# Mutations in a minibinder against a Cytophagales glycosyltransferase

The target was a glycosyltransferase from Cytophagales.

Target sequence: MGRPLVSIITVVYNALPTLEATIQSVIGQDKELTEYWIIDGGSTDGSIDLIRKYEDQLAGWCSEPDKGIYDAMNKGINRATGDWLYFIGGDDTLRPNIIRTIEPYLKADYSIVFGEIMFDNGHLYRSFLGPRTILQNTVHHQSAFYNSSLFKHYRYDDTIKIVSEYDLHLRVYTKNKLTYYMPLIIADCATGGASSELSRSLKETNQVRTRYVKNKLKNNFLSMFLNLYYMQKAIRYFLYGHRV

Starting minibinder sequence: SIRKKLKKIFKRLYPIVYKIYKNYKKDYEDKVRKGELTYKQKFAMRLILELFKILLDTIKTIIEAL

This is the structural model for those sequences.
Amino acid sequence: MGRPLVSIITVVYNALPTLEATIQSVIGQDKELTEYWIIDGGSTDGSIDLIRKYEDQLAGWCSEPDKGIYDAMNKGINRATGDWLYFIGGDDTLRPNIIRTIEPYLKADYSIVFGEIMFDNGHLYRSFLGPRTILQNTVHHQSAFYNSSLFKHYRYDDTIKIVSEYDLHLRVYTKNKLTYYMPLIIADCATGGASSELSRSLKETNQVRTRYVKNKLKNNFLSMFLNLYYMQKAIRYFLYGHRV
Amino acid sequence: SIRKKLKKIFKRLYPIVYKIYKNYKKDYEDKVRKGELTYKQKFAMRLILELFKILLDTIKTIIEAL
Repeated sequence: MGRPLVSIITVVYNALPTLEATIQSVIGQDKELTEYWIIDGGSTDGSIDLIRKYEDQLAGWCSEPDKGIYDAMNKGINRATGDWLYFIGGDDTLRPNIIRTIEPYLKADYSIVFGEIMFDNGHLYRSFLGPRTILQNTVHHQSAFYNSSLFKHYRYDDTIKIVSEYDLHLRVYTKNKLTYYMPLIIADCATGGASSELSRSLKETNQVRTRYVKNKLKNNFLSMFLNLYYMQKAIRYFLYGHRV
Repeated sequence: SIRKKLKKIFKRLYPIVYKIYKNYKKDYEDKVRKGELTYKQKFAMRLILELFKILLDTIKTIIEAL
């Protein structure tokens, strides 16, 4: 029995204003290559009714309260049957025909294959794994395809609310697992998502890094530079972000 | 004013840090080309280059805020 190439998982919580565009971008992909799961966290804004409208084009969906986006992603992982997993939020959209386009890159010996994200402010982000990854997350979750073998004995830590995928990226990077960069824009993403919570993002990033960087002096030094990074990001948000 | 004095200081600081960064980057690239670095040394120097980028961005942002 053939497995789908990619299991696409959308996690939803009160995403009605943007969810239909997300769903349409996924169901428009090559159906021979994909299965689509939607995991709703107990939405009350009409998102559930919208999901039901598209039910016959999904592999399945469910709705129940969750402990955050990674709890919902783990529920999707438990249901996924594809060779690769891909996660997209209810406020992001896949580029047209992208799953067919990336098929040749999804080789079985790669652990993660990742590309680029276009933000709605025109900024292009190119995901990478390198020495900077020891400081902070360098792979955008919506740019990345994860070999399903990674989840045989692994689930996201759902006590981490914003950057739980950083743990997986560090796990892959520090074990020298094979990865591949695609010079392709995978998705269009909103700029104001969970990453706008700079204080929590900083704390969680430091928390996750200490699992992999055991030298206390090195870790303190890296944390000091991460504080500088987040300080300048906070200043820039104050000057240009939500108040511009 | 204190604000104007600080801005002037950071405006003078930025090109100094930038020159140090450029020289370090050139040294790294030269050593990579000559095969003079181990994997651990390449990793460490590349990480330091990223830290310079953070420092430069921070100085630039402070100038813009002042």

All structures and effects described here are predictions from a structural model, plausible but not verified by experiment.

## 1. Binder positions 47 and 65

The first candidate combined p.Leu47Trp and p.Ala65Thr, both in the binder's second helix, and computed binding went down sharply. Leu47 had rested against the target's Pro131, while Ala65 had grazed its Ile235 and Leu239. The mutant bound in a different pose, with Trp47 against target Ser195, Ala234, Tyr237 and Phe238, and Thr65 hydrogen-bonded to target Asn220. The bulky indole may not have fitted the original site. The starting sequence remained the working design.

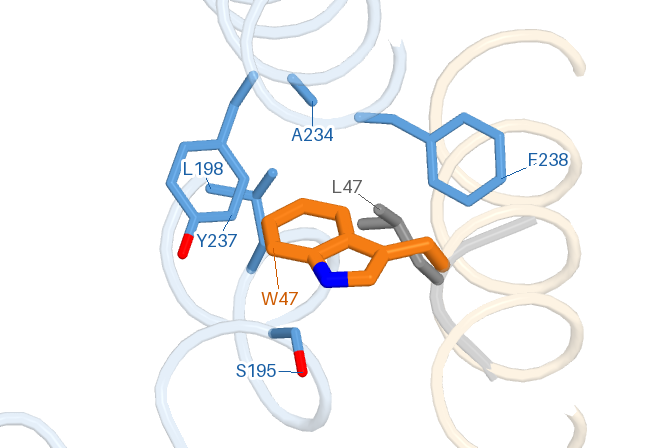
Close-up of p.Leu47Trp near target Ala234, Tyr237 and Phe238, with the old binder laid onto the new pose, the old side chain gray, the new one orange and target residues blue. Throughout, dashed lines are the polar contacts of just the one model drawn; only those that persist from model to model count as bonds in the text.

## 2. Binder positions 39 and 46

With p.Tyr39Lys and p.Arg46Gln, in the same helix, computed binding went up. Tyr39 had only brushed the target's Asn176, and Lys39 found no lasting partner. Gln46 lay against target Pro131, as the arginine had. These contacts did not explain the gain, and neither mutation could be credited alone. Both were carried into the working design.

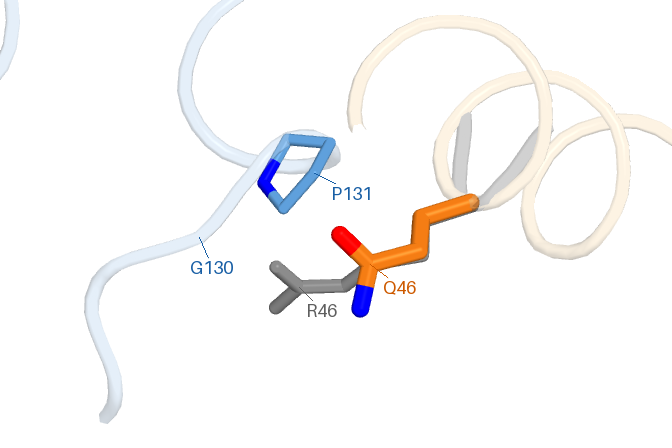
Close-up of p.Arg46Gln beside target Gly130 and Pro131.

## 3. Binder positions 50 and 64

The pair p.Glu50Asp and p.Glu64Asn was expected to hurt binding badly. Glu50 had formed a salt bridge with the target's Arg132; the shorter Asp50 still touched that arginine but lost the bridge. Asn64, shorter and uncharged, gave up both the salt bridge to target Arg236 and the hydrogen bond to target Tyr240. The pose shifted, and binder Thr61 came away from Arg236. Losing charge pairs at well-separated points on the helix probably loosened it, and the candidate was dropped.

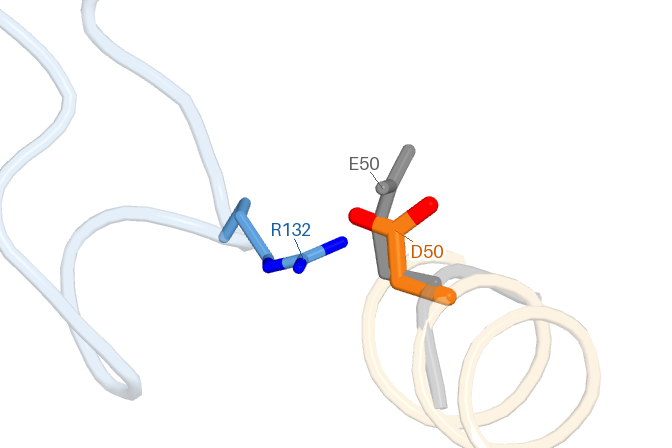
Close-up of p.Glu50Asp with target Arg132.

## 4. Binder positions 43 and 44

Computed binding went up when p.Phe43Ala and p.Ala44Glu were introduced together. Phe43 had covered the target's Pro131, Ile134 and Tyr173, whereas Ala43 reached only Pro131. Ala44 had been idle, but Glu44 formed a salt bridge with target Lys218. Elsewhere, binder Lys39 gained a hydrogen bond to target Asn176, Leu47 reached target Ile134, and Leu51 reached target Leu135. Removing the ring may have let the helix settle while the acid added an anchor, although their shares could not be separated. This candidate became the working design.

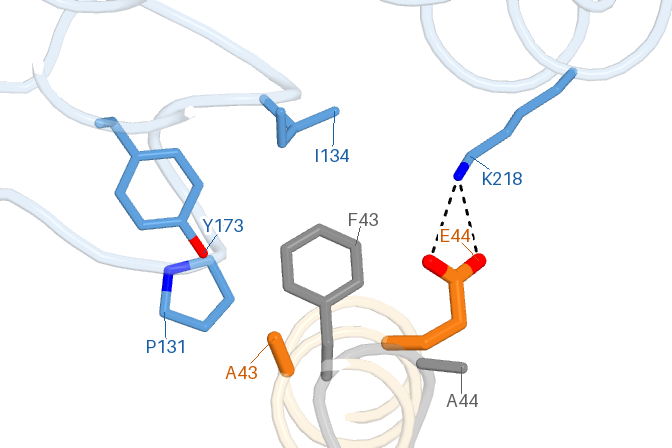
Close-up of p.Phe43Ala and p.Ala44Glu with target Pro131, Ile134, Tyr173 and Lys218.

## 5. Binder positions 51 and 64

Combining p.Leu51Tyr with p.Glu64Ile sent computed binding far down. Leu51 had sat in a hydrophobic patch formed by the target's Leu135, Phe221, Leu222 and Phe225. The larger, more polar Tyr51 kept the rest of the patch but lost Leu135. Ile64 could form neither the salt bridge to target Arg236 nor the hydrogen bond to Tyr240, and merely skimmed target Leu239 and Tyr240. Binder Thr61 gained a hydrogen bond to target Gln232, apparently too little to compensate. The working design stood.

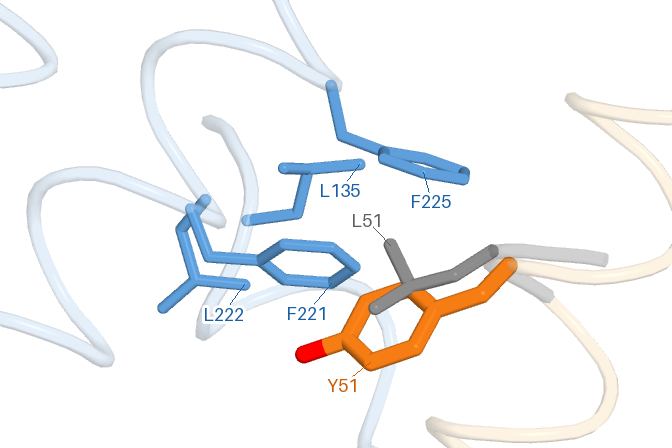
Close-up of p.Leu51Tyr with target Leu135, Phe221, Leu222 and Phe225.

## 6. Binder positions 46 and 65

The mutations p.Gln46Met and p.Ala65Met left computed binding about level. Met46 leaned on the target's Pro131 just as glutamine had. Near the binder's C-terminus, Met65 exchanged alanine's contact with target Leu239 for one with Ile235. Trading one hydrophobic neighbor for another seemed to add little, and neither mutation was kept.

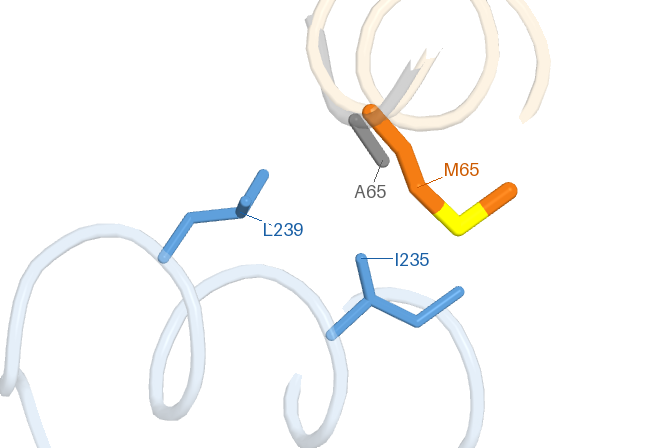
Close-up of p.Ala65Met with target Ile235 and Leu239.

## 7. Binder positions 43 and 61

Together, p.Ala43Tyr and p.Thr61Tyr were expected to hurt binding. Ala43 had sat against the target's Pro131, but Tyr43 made only glancing contact with it and with target Tyr173 and Asn176. Tyr61 had the same target neighbors as threonine: Gln232, Ile235 and Arg236. Binder Lys39 lost its hydrogen bond to Asn176, and binder Glu64 lost its bridge to Arg236. The rings may have crowded these nearby polar pairs. The candidate was set aside.

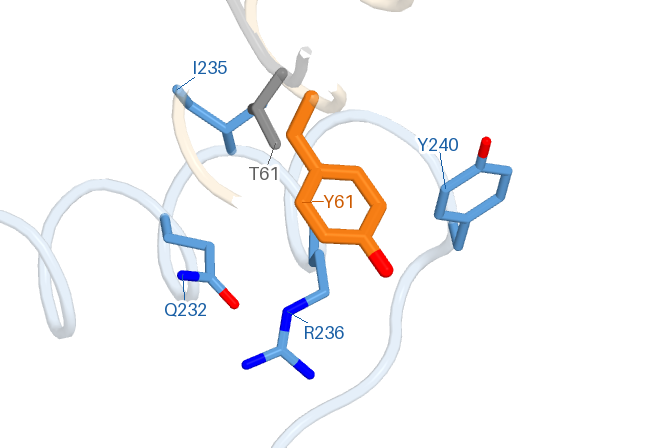
Close-up of p.Thr61Tyr with target Gln232, Ile235, Arg236 and Tyr240.

## 8. Binder positions 39 and 51

Computed binding went down with p.Lys39Ala and p.Leu51Val. Alanine could not continue the hydrogen bond from Lys39 to the target's Asn176. Val51 retained target Phe225 but no longer reached Leu135, Phe221 or Leu222. Valine is hydrophobic too, so its shorter reach probably left the patch underfilled, though the candidate did not isolate that effect. The working design was unchanged.

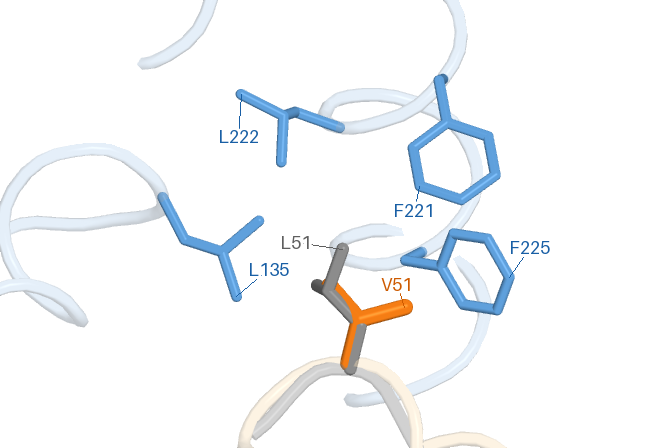
Close-up of p.Leu51Val with target Leu135, Phe221, Leu222 and Phe225.

## 9. Binder positions 43 and 65

Introducing p.Ala43Glu and p.Ala65Phe made little difference to computed binding. Glu43 kept alanine's contact with the target's Pro131, which suggested that the position could take more than a methyl group. Phe65 retained target Leu239 and spread onto Ile235 and Phe238. The broader hydrophobic contact brought no evident benefit, and the pair was not adopted.

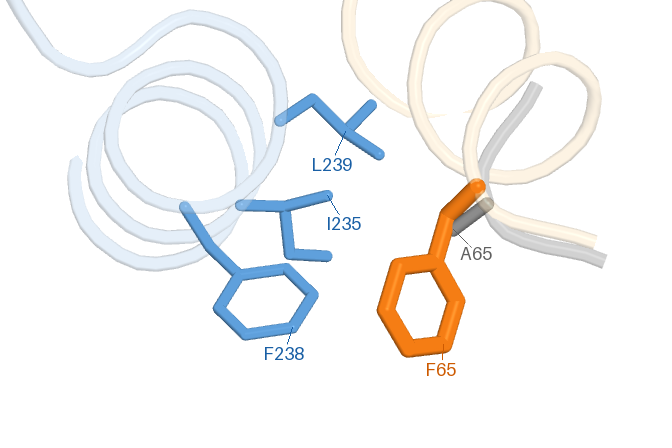
Close-up of p.Ala65Phe with target Ile235, Phe238 and Leu239.

## 10. Binder positions 50 and 53

For p.Glu50Asp with p.Lys53Gly, computed binding held roughly steady. This time Asp50 preserved both the close contact and the salt bridge with the target's Arg132. Neither lysine nor glycine at binder position 53 engaged the target. Aspartate's tolerance here pointed toward p.Glu64Asn as the likelier cause of the drop in candidate 3, although the background had since changed. The working design stayed as it was.

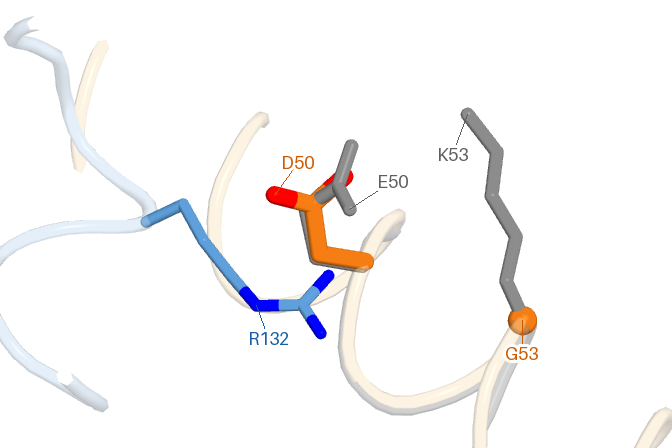
Close-up of p.Glu50Asp and p.Lys53Gly with target Arg132.

## 11. Binder positions 58 and 65

A steep fall in computed binding followed p.Thr58Pro and p.Ala65Tyr. Thr58 had lightly touched the target's Leu228, Met231 and Gln232, and Pro58 pressed more closely on Leu228 and Gln232. Tyr65 stayed against target Leu239. However, binder Thr61 lost target Gln232 and Ile235, and binder Glu64 lost its bridge to target Arg236. Proline lacks the backbone amide hydrogen that a helix relies on, so it plausibly distorted this end of the interface. Both mutations were discarded.

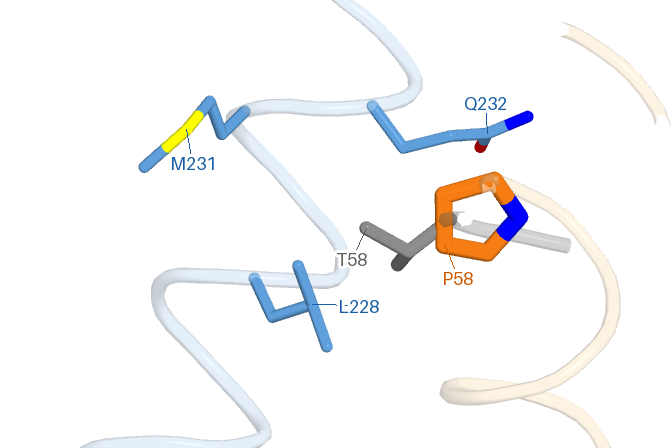
Close-up of p.Thr58Pro with target Leu228, Met231 and Gln232.

## 12. Binder positions 50 and 60

The candidate carrying p.Glu50Tyr and p.Lys60Gln was expected neither to help nor to hurt appreciably. Tyr50 replaced the salt bridge to the target's Arg132 with a hydrogen bond, stayed against that arginine and also reached target Leu135. Binder Ile54 lost touch with Arg132, and position 60 remained clear of the target. The gains and losses may have balanced, suggesting that position 50 did not strictly need a charge. Nothing was carried forward.

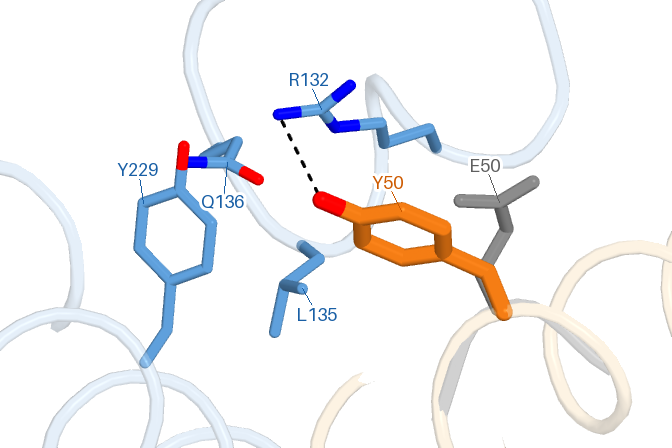
Close-up of p.Glu50Tyr with target Arg132, Leu135, Gln136 and Tyr229.

## 13. Binder positions 57 and 65

With p.Asp57Val and p.Ala65Asp, computed binding went down. Val57 lost aspartate's faint contact with the target's Gln232. Asp65 left target Leu239 to bridge with Arg236 and lie against Tyr240, and the pose shifted. Binder Leu47 and Thr58 gained target Leu222 and Gln232, respectively, but binder Lys39, Ile54 and Thr61 lost their respective contacts with target Asn176, Leu228 and Gln232. The new charge pair may have drawn the helix out of position. The working design was retained.

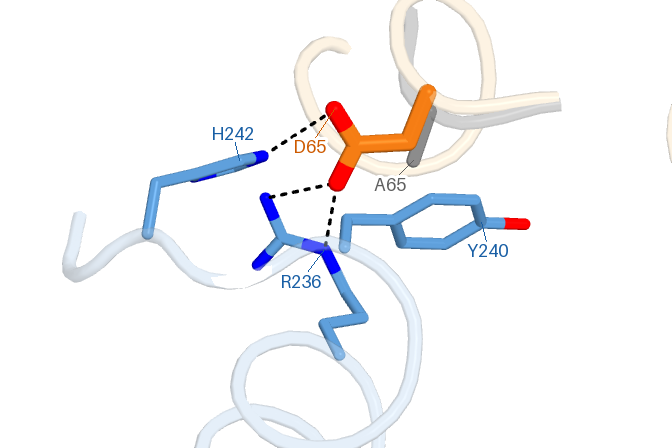
Close-up of p.Ala65Asp with target Arg236, Tyr240 and His242, with the old binder laid onto the new pose.

## 14. Binder positions 39 and 57

Computed binding scarcely moved with p.Lys39Glu and p.Asp57Glu. Glu39 lost the hydrogen bond to the target's Asn176, while Glu57 grazed target Gln232 as aspartate had. The hydrogen bond therefore looked dispensable, which made p.Leu51Val the stronger suspect in candidate 8. Neither mutation was taken up.

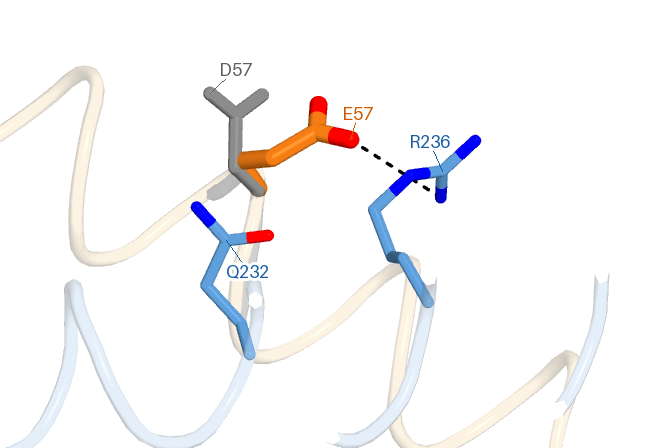
Close-up of p.Asp57Glu with target Gln232 and Arg236.

## 15. Binder positions 46 and 54

The combination of p.Gln46Asn and p.Ile54Glu was expected to hurt binding severely. The shorter Asn46 no longer held the target's Pro131. Ile54 had nestled among target Arg132, Phe225, Leu228 and Tyr229; Glu54 bridged to Arg132 and kept Phe225 but lost the others. The pose shifted, bringing binder Ile48 and Phe52 onto target Phe221 and moving binder Leu47 from target Ile134 to Arg132. Binder Glu50 no longer lay against Arg132, and the Lys39 hydrogen bond disappeared. A charge in this largely hydrophobic site was probably costly, and the candidate was rejected.

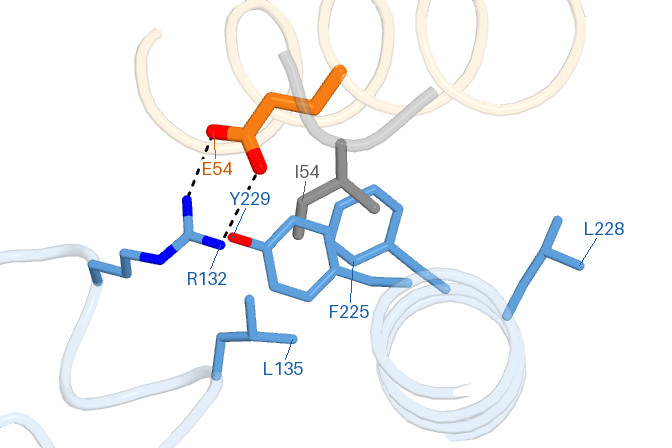
Close-up of p.Ile54Glu with target Arg132, Phe225, Leu228 and Tyr229.

## 16. Binder positions 55 and 65

Pairing p.Leu55Ser with p.Ala65Ile brought computed binding down steeply. Local contacts hardly changed: Ser55, like leucine, skimmed the target's Phe225, and Ile65, like alanine, met target Leu239. Binder Thr58 gained target Gln232 and binder Thr61 hydrogen-bonded to target Arg236, but binder Lys39, Ile54 and Thr61 lost target Asn176, Leu228 and Ile235, respectively. These changes did not readily explain so large a fall. Leu55 may have supported the binder's own fold, and it stayed in the working design along with Ala65.

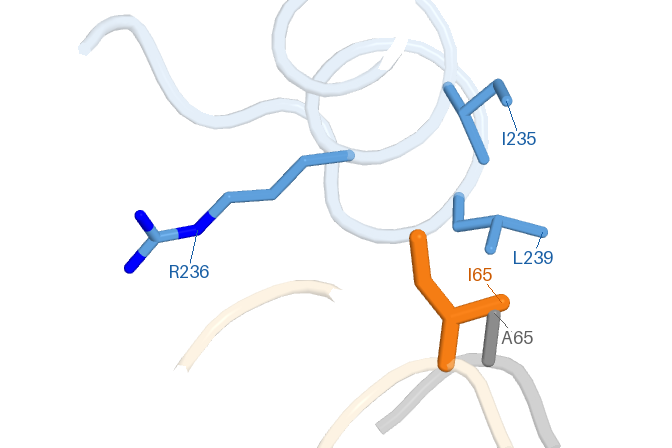
Close-up of p.Ala65Ile with target Ile235, Arg236 and Leu239.

## 17. Binder positions 46 and 64

After p.Gln46Glu and p.Glu64Asp, computed binding was essentially unchanged. Glu46 remained against the target's Pro131, and Asp64 kept both the salt bridge to target Arg236 and the hydrogen bond to Tyr240. Beside the asparagine and isoleucine variants, this suggested that the carboxylate at binder position 64 mattered more than side-chain length. The pair was not retained.

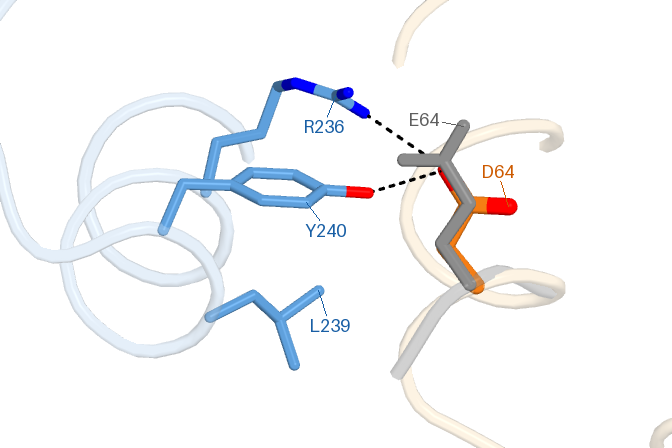
Close-up of p.Glu64Asp with target Arg236, Leu239 and Tyr240.

## 18. Binder positions 44 and 51

The mutations p.Glu44Met and p.Leu51Tyr drove computed binding far down. The binder took a different pose, in which Met44 lay against the target's Ala234, Tyr237 and Phe238 and the bridge to target Lys218 was gone. Tyr51 left leucine's hydrophobic patch for target Ser199, Leu202, Tyr230, Met231 and Ala234, with a backbone hydrogen bond to Asn227. Losing the charge pair while enlarging position 51 may have made the original site unfavorable. The candidate was not kept.

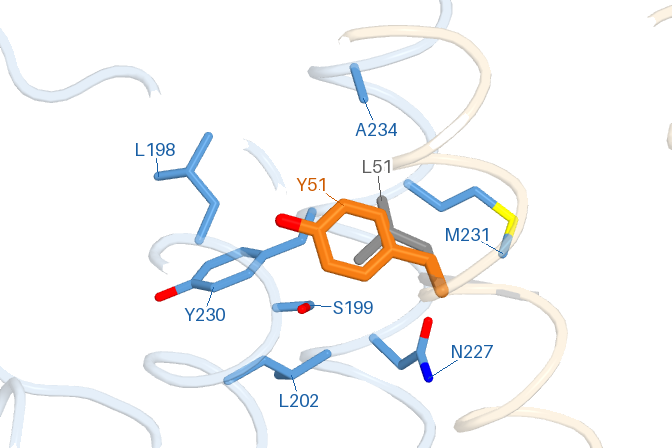
Close-up of p.Leu51Tyr with target Ser199, Leu202, Asn227, Tyr230, Met231 and Ala234, with the old binder laid onto the new pose.

## The final design and what the target favors

The best design overall was candidate 4, carrying p.Tyr39Lys, p.Phe43Ala, p.Ala44Glu and p.Arg46Gln. Its computed binding was far above that of the starting sequence, and its interface was predicted with confidence.

Final sequence: SIRKKLKKIFKRLYPIVYKIYKNYKKDYEDKVRKGELTKKQKAEMQLILELFKILLDTIKTIIEAL

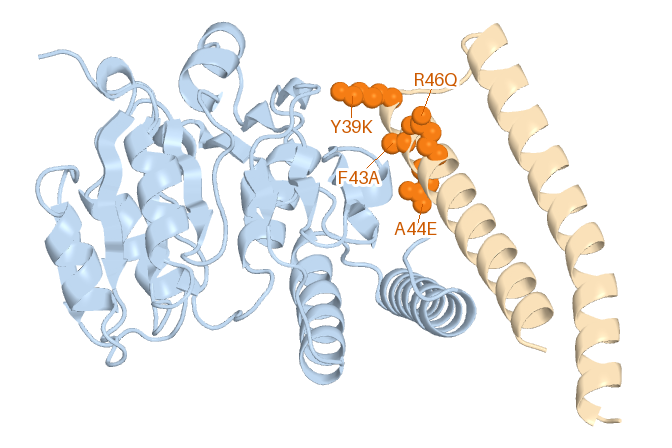
The whole final complex, with the target pale blue, the binder pale orange and side chains that differ from the start shown as orange spheres.

The predictions favored a continuous second helix with medium-sized aliphatic side chains at its center: Leu47 against the target's Pro131 and Ile134, Leu51 in its Leu135, Phe221, Leu222 and Phe225 patch, and Ile54 among its Arg132, Phe225, Leu228 and Tyr229. Around these they favored acids facing basic target residues, with Glu44 opposite Lys218 and glutamate or aspartate at binder position 64 opposite Arg236 and Tyr240. Binder position 50 accepted either acid or tyrosine against target Arg132. Compact Ala43 and Thr61 suited their sites, while binder positions 39, 46 and 65 tolerated some substitutions without gain.

Because mutations came in pairs, individual blame remained an inference. With that caution, the predictions argued against aromatic rings at binder positions 47, 51 and 61, valine at 51, a charge at 54, serine at 55, proline at 58, aspartate at 65, and removal of the acid at 44 or 64.